Designing a minibinder against the toxin YoeB

The target is YoeB from the Parcubacteria group, possibly one domain of it: MLIIYPSKKFEKSYKQLPKQIKIKAKQKDLIFRENPFDSRLKTHKLKGELKECYAYSVDYSYRVLFHFINRKTVLYLDIGTHRIYQ

The starting binder has 94 residues: NELREALQAAIDFLRKILRKYPYSPGDRRRAERHIRALERAQRTEDEEEILIALILAYSYAGSLAEKYGLDEVEELERRRRRVLALFEEYQRRQ

Folding the sequences together gives this model.
């Protein structure tokens, strides 16, 4: 069972999402908690500046940025469009 | 306090391992970027910002230890566990 800590930045960004995106984000979070590498998430490791981080897709445009603290513990860093990578 | 001490200890540790091995220029630049993030965290009162900077810096140091075969693996694991404990304690206070 994963332990997930949402950062203050993630919470702030989440509150500003369109309602439909919030609904999709909750659905993807449930999938993530079961299996972070479920193919529906398109989970991938980032490169460059964010090399310690991963992202998964909420939908075509929106992503969750996260870091594995260890095998059971995850930090949600941000949610949004591709701008969260910068 | 404990977070301030942890920040300085992390900076000192990263600088120590950077002197120890001939890292690629890219790995050196990325380690220096984490040092700068830790130094920025020294100038803030935001506990979460401090803890996240520590978490990410020690995760990166772990990747260096794996890539270059560094001796500091157990010390890194101890530091990562301590920072996680501090972060979990912070979360319980929220």
């Amino acid at each position: 069972m994963l332990i997930i800590y949402p950062s203050k930045k993630f919470e702030k960004s989440y509150k500003q999402l369109p309602k439909q995106i919030k609904i999709k984000a909750k659905q993807k979070d449930l999938i993530f908690r079961e299996n972070p590498f479920d193919s529906r998430l398109k989970t991938h490791k980032l490169k460059g500046e964010l090399k310690e981080c991963y992202a998964y897709s909420v939908d075509y445009s929106y992503r969750v940025l996260f870091h594995f603290i260890n095998r059971k513990t995850v930090l949600y860093l941000d949610i949004g469009t591709h701008r969260i990578y910068q | 306090n404990e977070l301030r001490e942890a920040l300085q200890a992390a900076i000192d540790f990263l600088r120590k391992i950077l002197r120890k091995y001939p890292y690629s220029p890219g790995d050196r630049r990325r380690a220096e970027r984490h040092i700068r993030a830790l130094e920025r965290a020294q100038r803030t009162e935001d506990e979460e910002e401090i803890l996240i900077a520590l978490i990410l810096a020690y995760s990166y140091a772990g990747s260096l230890a794996e890539k270059y075969g560094l001796d500091e693996v157990e010390e890194l694991e101890r530091r990562r566990r301590r920072v996680l404990a501090l972060f979990e304690e912070y979360q319980r206070r929220q």

The site includes a strand surface (target Tyr5, His67, Ile69, Leu75 and Leu77), a charged loop (target Glu49, Lys51 and Glu52) and a helix bearing target Lys8. Binder helix 2 faces the loop, while helices 3 and 4 cover the strands. Below, residues belong to the binder unless marked as the target's.

The structures are computed rather than measured, so every effect on binding is a prediction. Each round mutates the parent, the best design so far.

1. Problem: Tyr90, in helix 4, only grazes target Lys8. What does Tyr90Arg do? Solution: The design ranks worse. Arg90 puts a positive charge near target Lys8, which probably repels it, and Ile55 loses its contact with target Ile69.

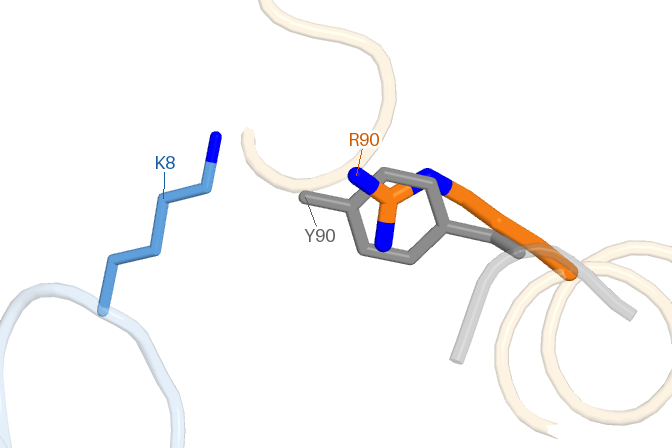
Tyr90Arg beside target Lys8, with the old side chain gray, the new one orange and target residues blue. Only one of the repeated predictions is pictured each time, with dashes for its possible hydrogen bonds; a bond that most other predictions lack is treated as absent in the text.

2. Problem: Ile52, in helix 3, rests against target Leu75 and Leu77. How does Ile52Val fare? Solution: Predicted affinity is lower. Valine, one carbon smaller, reaches only target Leu75, so this hydrophobic patch seems to need the longer side chain.

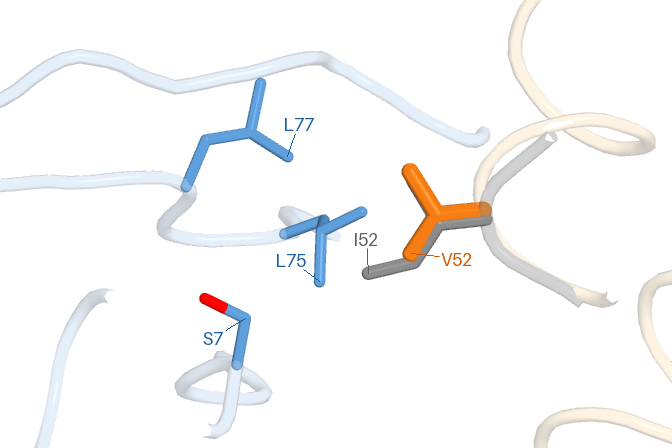
Ile52Val with target Ser7, Leu75 and Leu77.

3. Problem: Glu88, in helix 4, lies against target Tyr5. What follows from Glu88Arg? Solution: The mutation is predicted to destabilize the complex. Arginine merely brushes target Tyr5, Asn70 and Thr73, and the looser fit against the ring may be the cost.

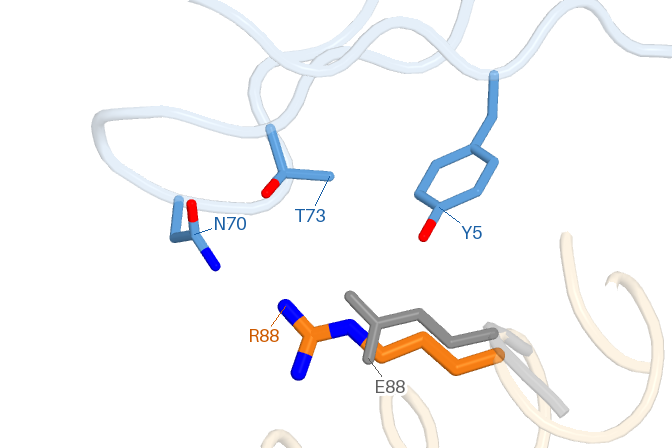
Glu88Arg with target Tyr5, Asn70 and Thr73.

4. Problem: Glu48, in helix 3, contacts target Ser7 and Lys8 and hydrogen-bonds to the latter's backbone. What happens with Glu48Gly? Solution: It ranks far worse. Glycine only skims target Tyr5, and the binder shifts. Binder Glu49 takes over the backbone bond, but Glu88 and Gln91 leave target Tyr5, suggesting that Glu48 helps hold the whole binder in position.

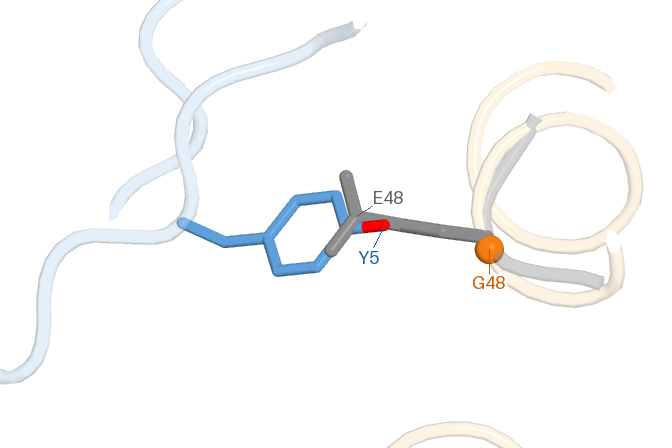
Glu48Gly near target Tyr5, with the old binder overlaid on the new pose.

5. Problem: Arg30, in helix 2, leans on target Lys51. How does Arg30His compare? Solution: It ranks better and becomes the parent. Histidine touches target Glu49, Lys51 and Glu52, hydrogen-bonding to the last. Target Lys51 also gains a salt bridge with Asp27 and contact with Tyr60. A compact, largely neutral polar ring likely suits this loop of mixed charge.

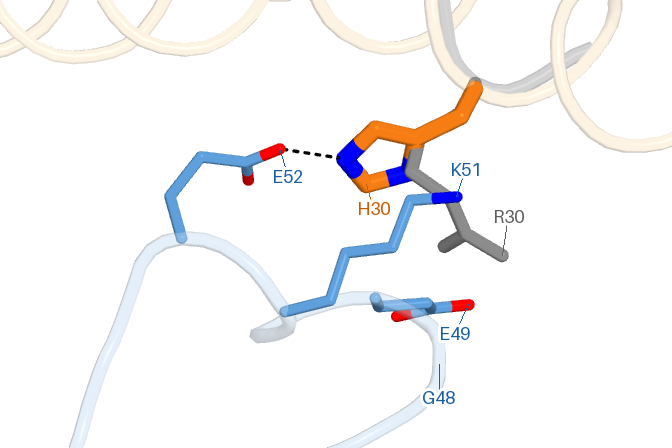
Arg30His with target Gly48, Glu49, Lys51 and Glu52.

6. Problem: Gln91, in helix 4, meets target Tyr5. What is the effect of Gln91Tyr? Solution: Predicted affinity is higher, and the mutation is kept. Tyrosine spans target Tyr5 and Pro6, probably burying more surface under its broad ring.

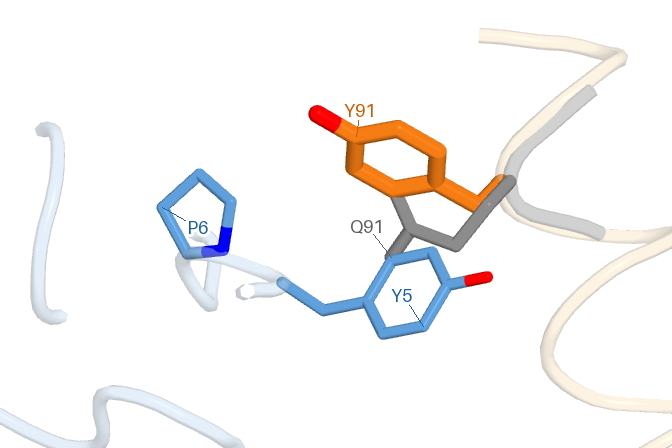
Gln91Tyr with target Tyr5 and Pro6.

7. Problem: His30 sits against target Glu49, Lys51 and Glu52. What does His30Lys do? Solution: The design ranks worse. Lysine forms a salt bridge with target Glu52 and hydrogen-bonds to the backbone of target Gly48, but fits closely only against target Lys51, which Tyr60 leaves. The lost packing apparently outweighs the new bonds.

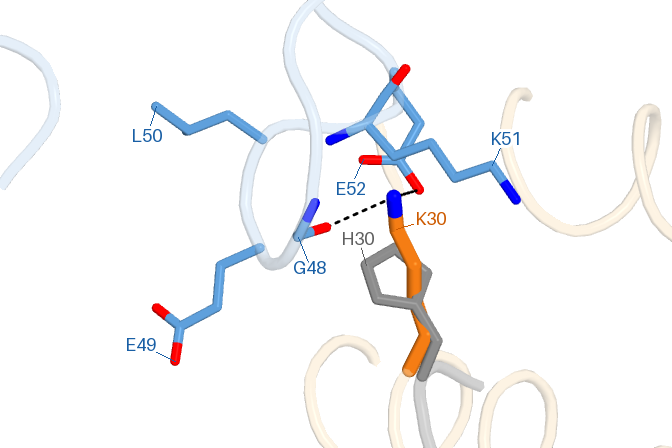
His30Lys with the target loop from Gly48 to Glu52.

8. Problem: His30 contacts the target loop, Phe87 in helix 4 touches target Tyr5, and Tyr91 covers target Tyr5 and Pro6. How does His30Arg + Phe87Leu + Tyr91Met fare? Solution: Predicted affinity is lower. Arg30 returns a positive charge beside target Lys51. Leu87 and Met91 both reach target Tyr5, but contact with target Pro6 goes. Undoing both earlier gains plausibly hurts, though the effects cannot be separated.

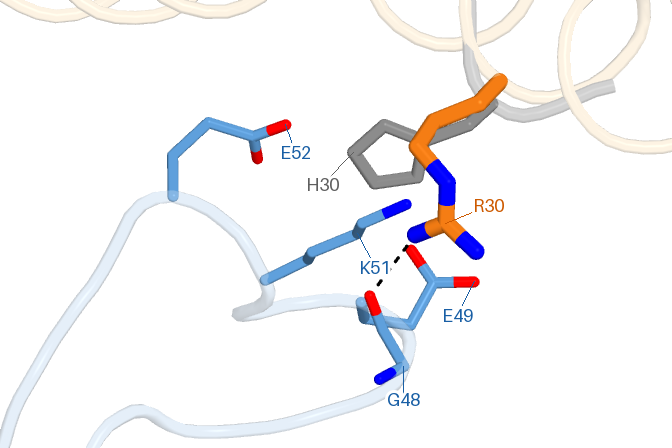
His30Arg with target Gly48, Glu49, Lys51 and Glu52.

9. Problem: His30 hydrogen-bonds to target Glu52. Phe87 and Glu88 touch target Tyr5, with Glu88 also hydrogen-bonding to it in this parent. What comes of His30Glu + Phe87Val + Glu88Leu? Solution: The combination ranks far worse. Glu30 lies near target Glu52, which loses its bond to His34, while Val87 and Leu88 make only glancing contacts. Charge repulsion and looser strand packing may both contribute.

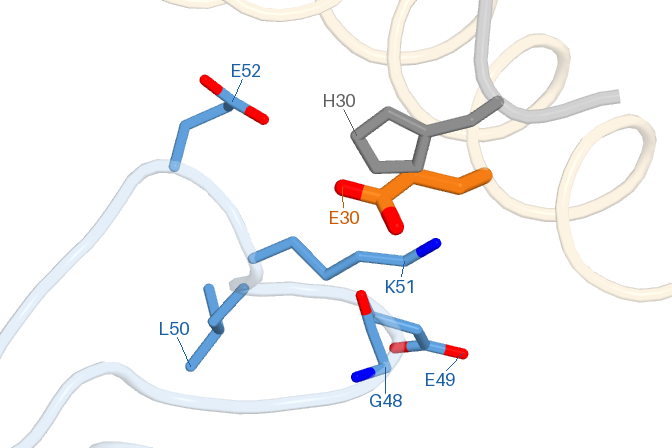
His30Glu with the target loop from Gly48 to Glu52.

10. Problem: His30 and Glu88 bond to target Glu52 and Tyr5 respectively, and Arg80 in helix 4 grazes target Ile69. What about His30Phe + Arg80Gln + Glu88Lys? Solution: Together they are predicted to destabilize the complex. Phe30 rests on target Gly48 and Lys51, Gln80 has no lasting contact, and Lys88 scarcely reaches target Tyr5. The missing hydrogen bonds are a plausible cause, but no mutation is isolated.

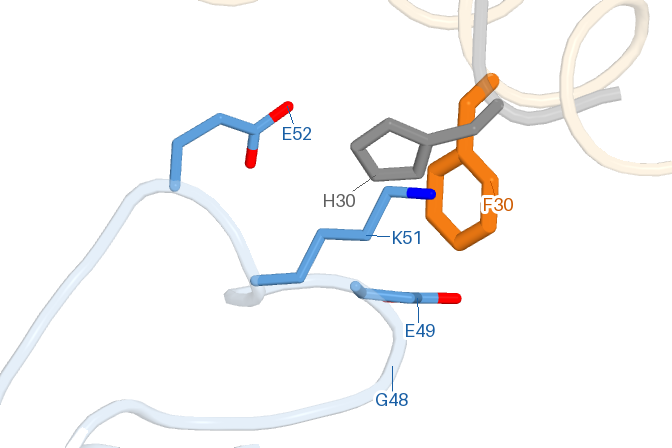
His30Phe with target Gly48, Glu49, Lys51 and Glu52.

11. Problem: His30 bonds to target Glu52, Arg33 in helix 2 forms a salt bridge with target Glu49, and Glu48 contacts target Ser7 and Lys8. How does His30Glu + Arg33His + Glu48Asn compare? Solution: Predicted affinity is much lower. His33 hydrogen-bonds to target Glu49, and Asn48 keeps the backbone bond but leaves target Ser7. Glu30 pairs with target Lys51 yet sits near target Glu52, which again loses His34. Repulsion may recur here, although all three mutations could matter.

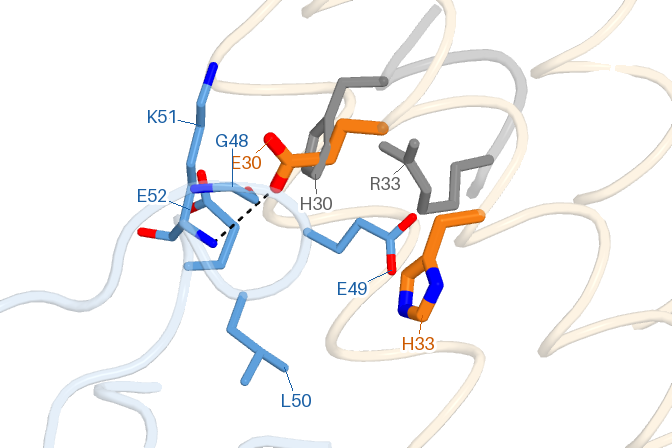
His30Glu + Arg33His with the target loop from Gly48 to Glu52.

12. Problem: Tyr60, in helix 3, lies against target Lys51 and Glu52. What does Tyr60Lys do? Solution: It ranks worse. Lysine still touches target Glu52, but that glutamate trades its hydrogen bonds with His30 and His34 for one with Ser59. The new charge probably disturbs the histidine network.

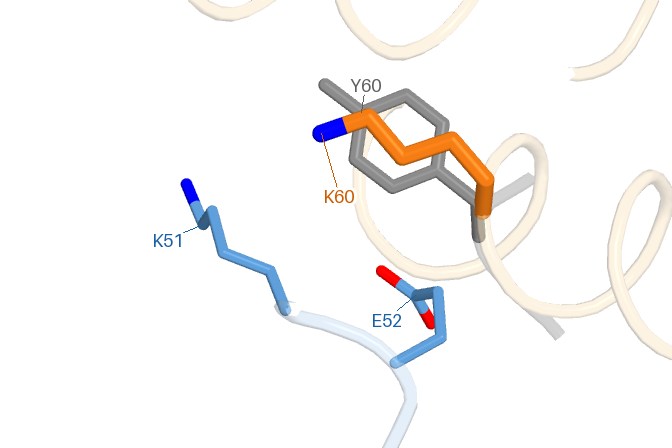
Tyr60Lys with target Lys51 and Glu52.

13. Problem: Glu88 touches and hydrogen-bonds to target Tyr5. What happens with Glu88Tyr? Solution: This mutation is predicted to destabilize the complex. The two tyrosines meet, but the hydrogen bond disappears and Ile55 leaves target Ile69. Ring contact seemingly does not cover those losses.

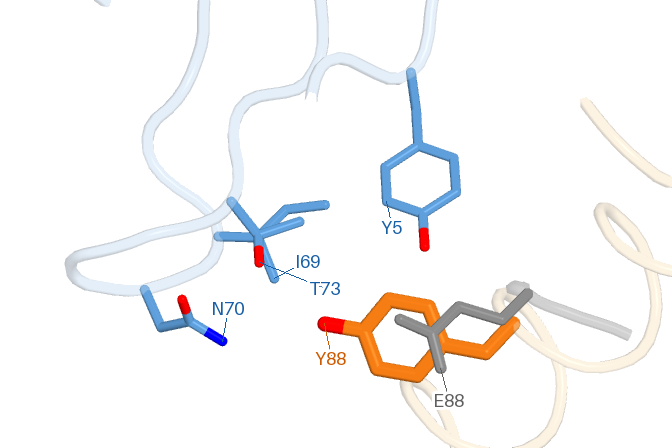
Glu88Tyr with target Tyr5, Ile69, Asn70 and Thr73.

14. Problem: Arg15, in helix 1, has no persistent contact with the target. How does Arg15Lys fare? Solution: The ranking is essentially unchanged, and the parent stays. Lysine also finds no partner and preserves the charge, which likely explains the result.

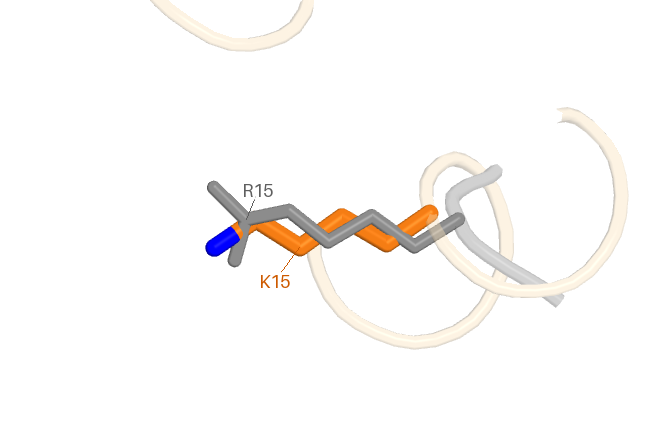
Arg15Lys, with no target residue near enough to draw.

15. Problem: Tyr60 contacts target Lys51 and Glu52, while in helix 4 Leu84 meets target Ile69 and Phe87 meets target Tyr5. What follows from Tyr60Ala + Leu84Phe + Phe87Leu? Solution: The design ranks better, and all three are carried forward. Ala60 still touches target Glu52, and Leu87 stays on target Tyr5. Phe84 spans target Ile69 and Thr73, while Tyr91 exchanges target Pro6 for target Leu75. Fuller coverage of the strands may explain the gain, but no single mutation can take the credit.

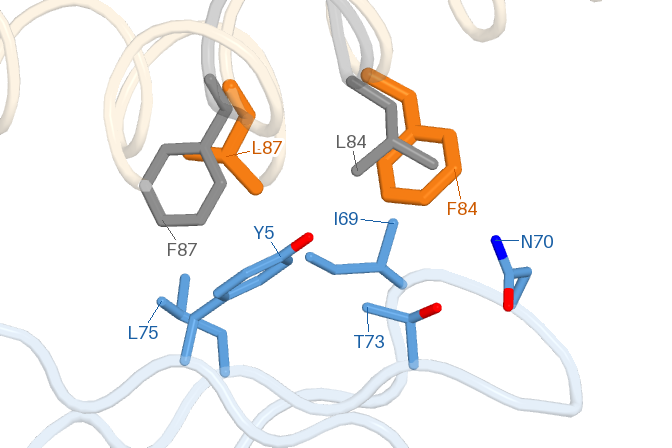
Leu84Phe + Phe87Leu with target Tyr5, Ile69, Asn70, Thr73 and Leu75.

16. Problem: His30 still nestles against target Glu49, Lys51 and Glu52. What is the effect of His30Trp? Solution: Predicted affinity is lower. Tryptophan keeps these contacts, including the hydrogen bond, and adds a bond to the backbone of target Glu49. However, Ile52, Ile55 and Ala60 lose target Leu77, Ile69 and Glu52 respectively, so the larger ring may ease helix 3 away.

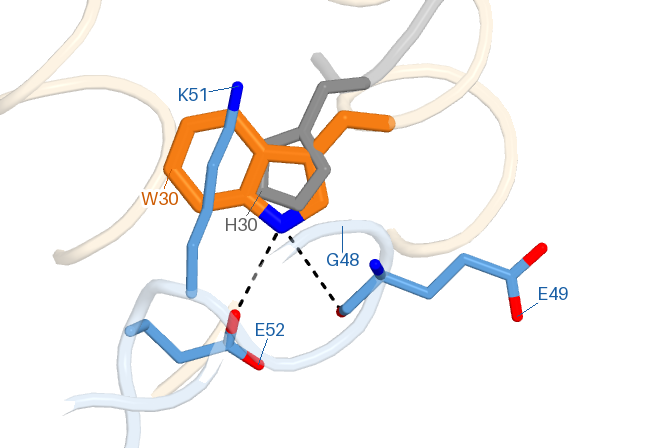
His30Trp with target Gly48, Glu49, Lys51 and Glu52.

17. Problem: Ser59, in helix 3, lightly touches target Glu52 and His67. How does Ser59Tyr compare? Solution: It ranks far worse. Tyrosine presses against both residues, the binder shifts, and Ile52 loses target Leu77. There is probably too little room for a ring here.

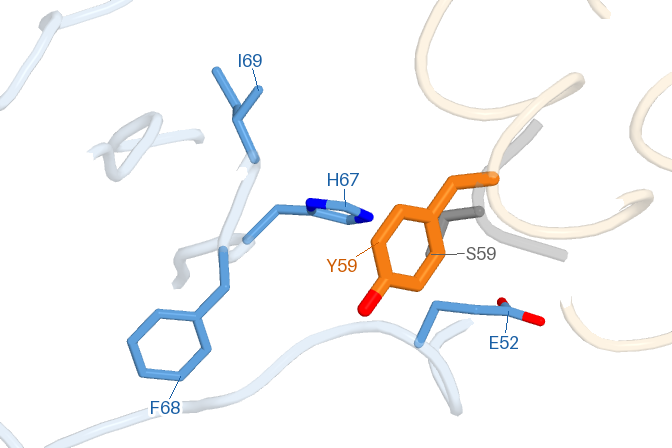
Ser59Tyr with target Glu52, His67, Phe68 and Ile69.

The best design comes from round 15 and carries Arg30His + Tyr60Ala + Leu84Phe + Phe87Leu + Gln91Tyr. It ranks far better than the start, and its interface is predicted with confidence.

Its sequence is: NELREALQAAIDFLRKILRKYPYSPGDRRHAERHIRALERAQRTEDEEEILIALILAYSAAGSLAEKYGLDEVEELERRRRRVFALLEEYYRRQ

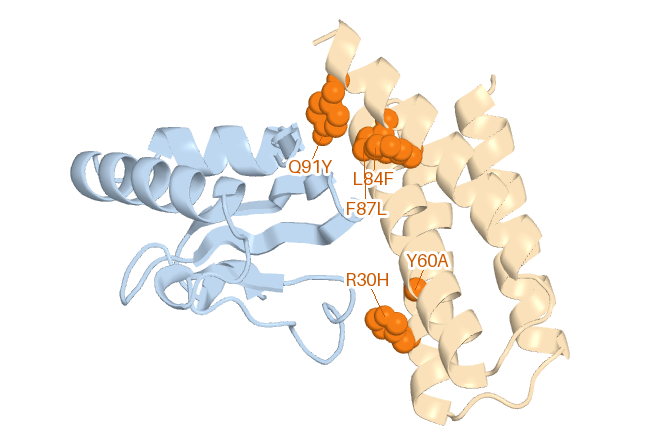
The final complex, with the target pale blue, the binder pale orange and side chains that differ from the start as orange spheres.

At the target's charged loop, the predictions favor histidines at binder positions 30 and 34 bonding to target Glu52, flanked by salt bridges from Asp27 to target Lys51 and from Arg33 to target Glu49. At the target helix, they favor keeping Glu48, with Asp46 nearby pairing with target Lys8.

Across the strands, they favor hydrophobic cover from Ile52, Ile55 and Leu56, a tyrosine at 91, and Phe84 and Leu87 in combination with Ala60. Glutamate is preferred to arginine or tyrosine at 88, although it is not among the final design's main contacts.

The predictions argue against shortening residues 48 or 52, placing positive charge at 30, 60, 88 or 90, and adding bulky rings at 30 or 59. A new local bond appears to be worth little if it loosens packing elsewhere.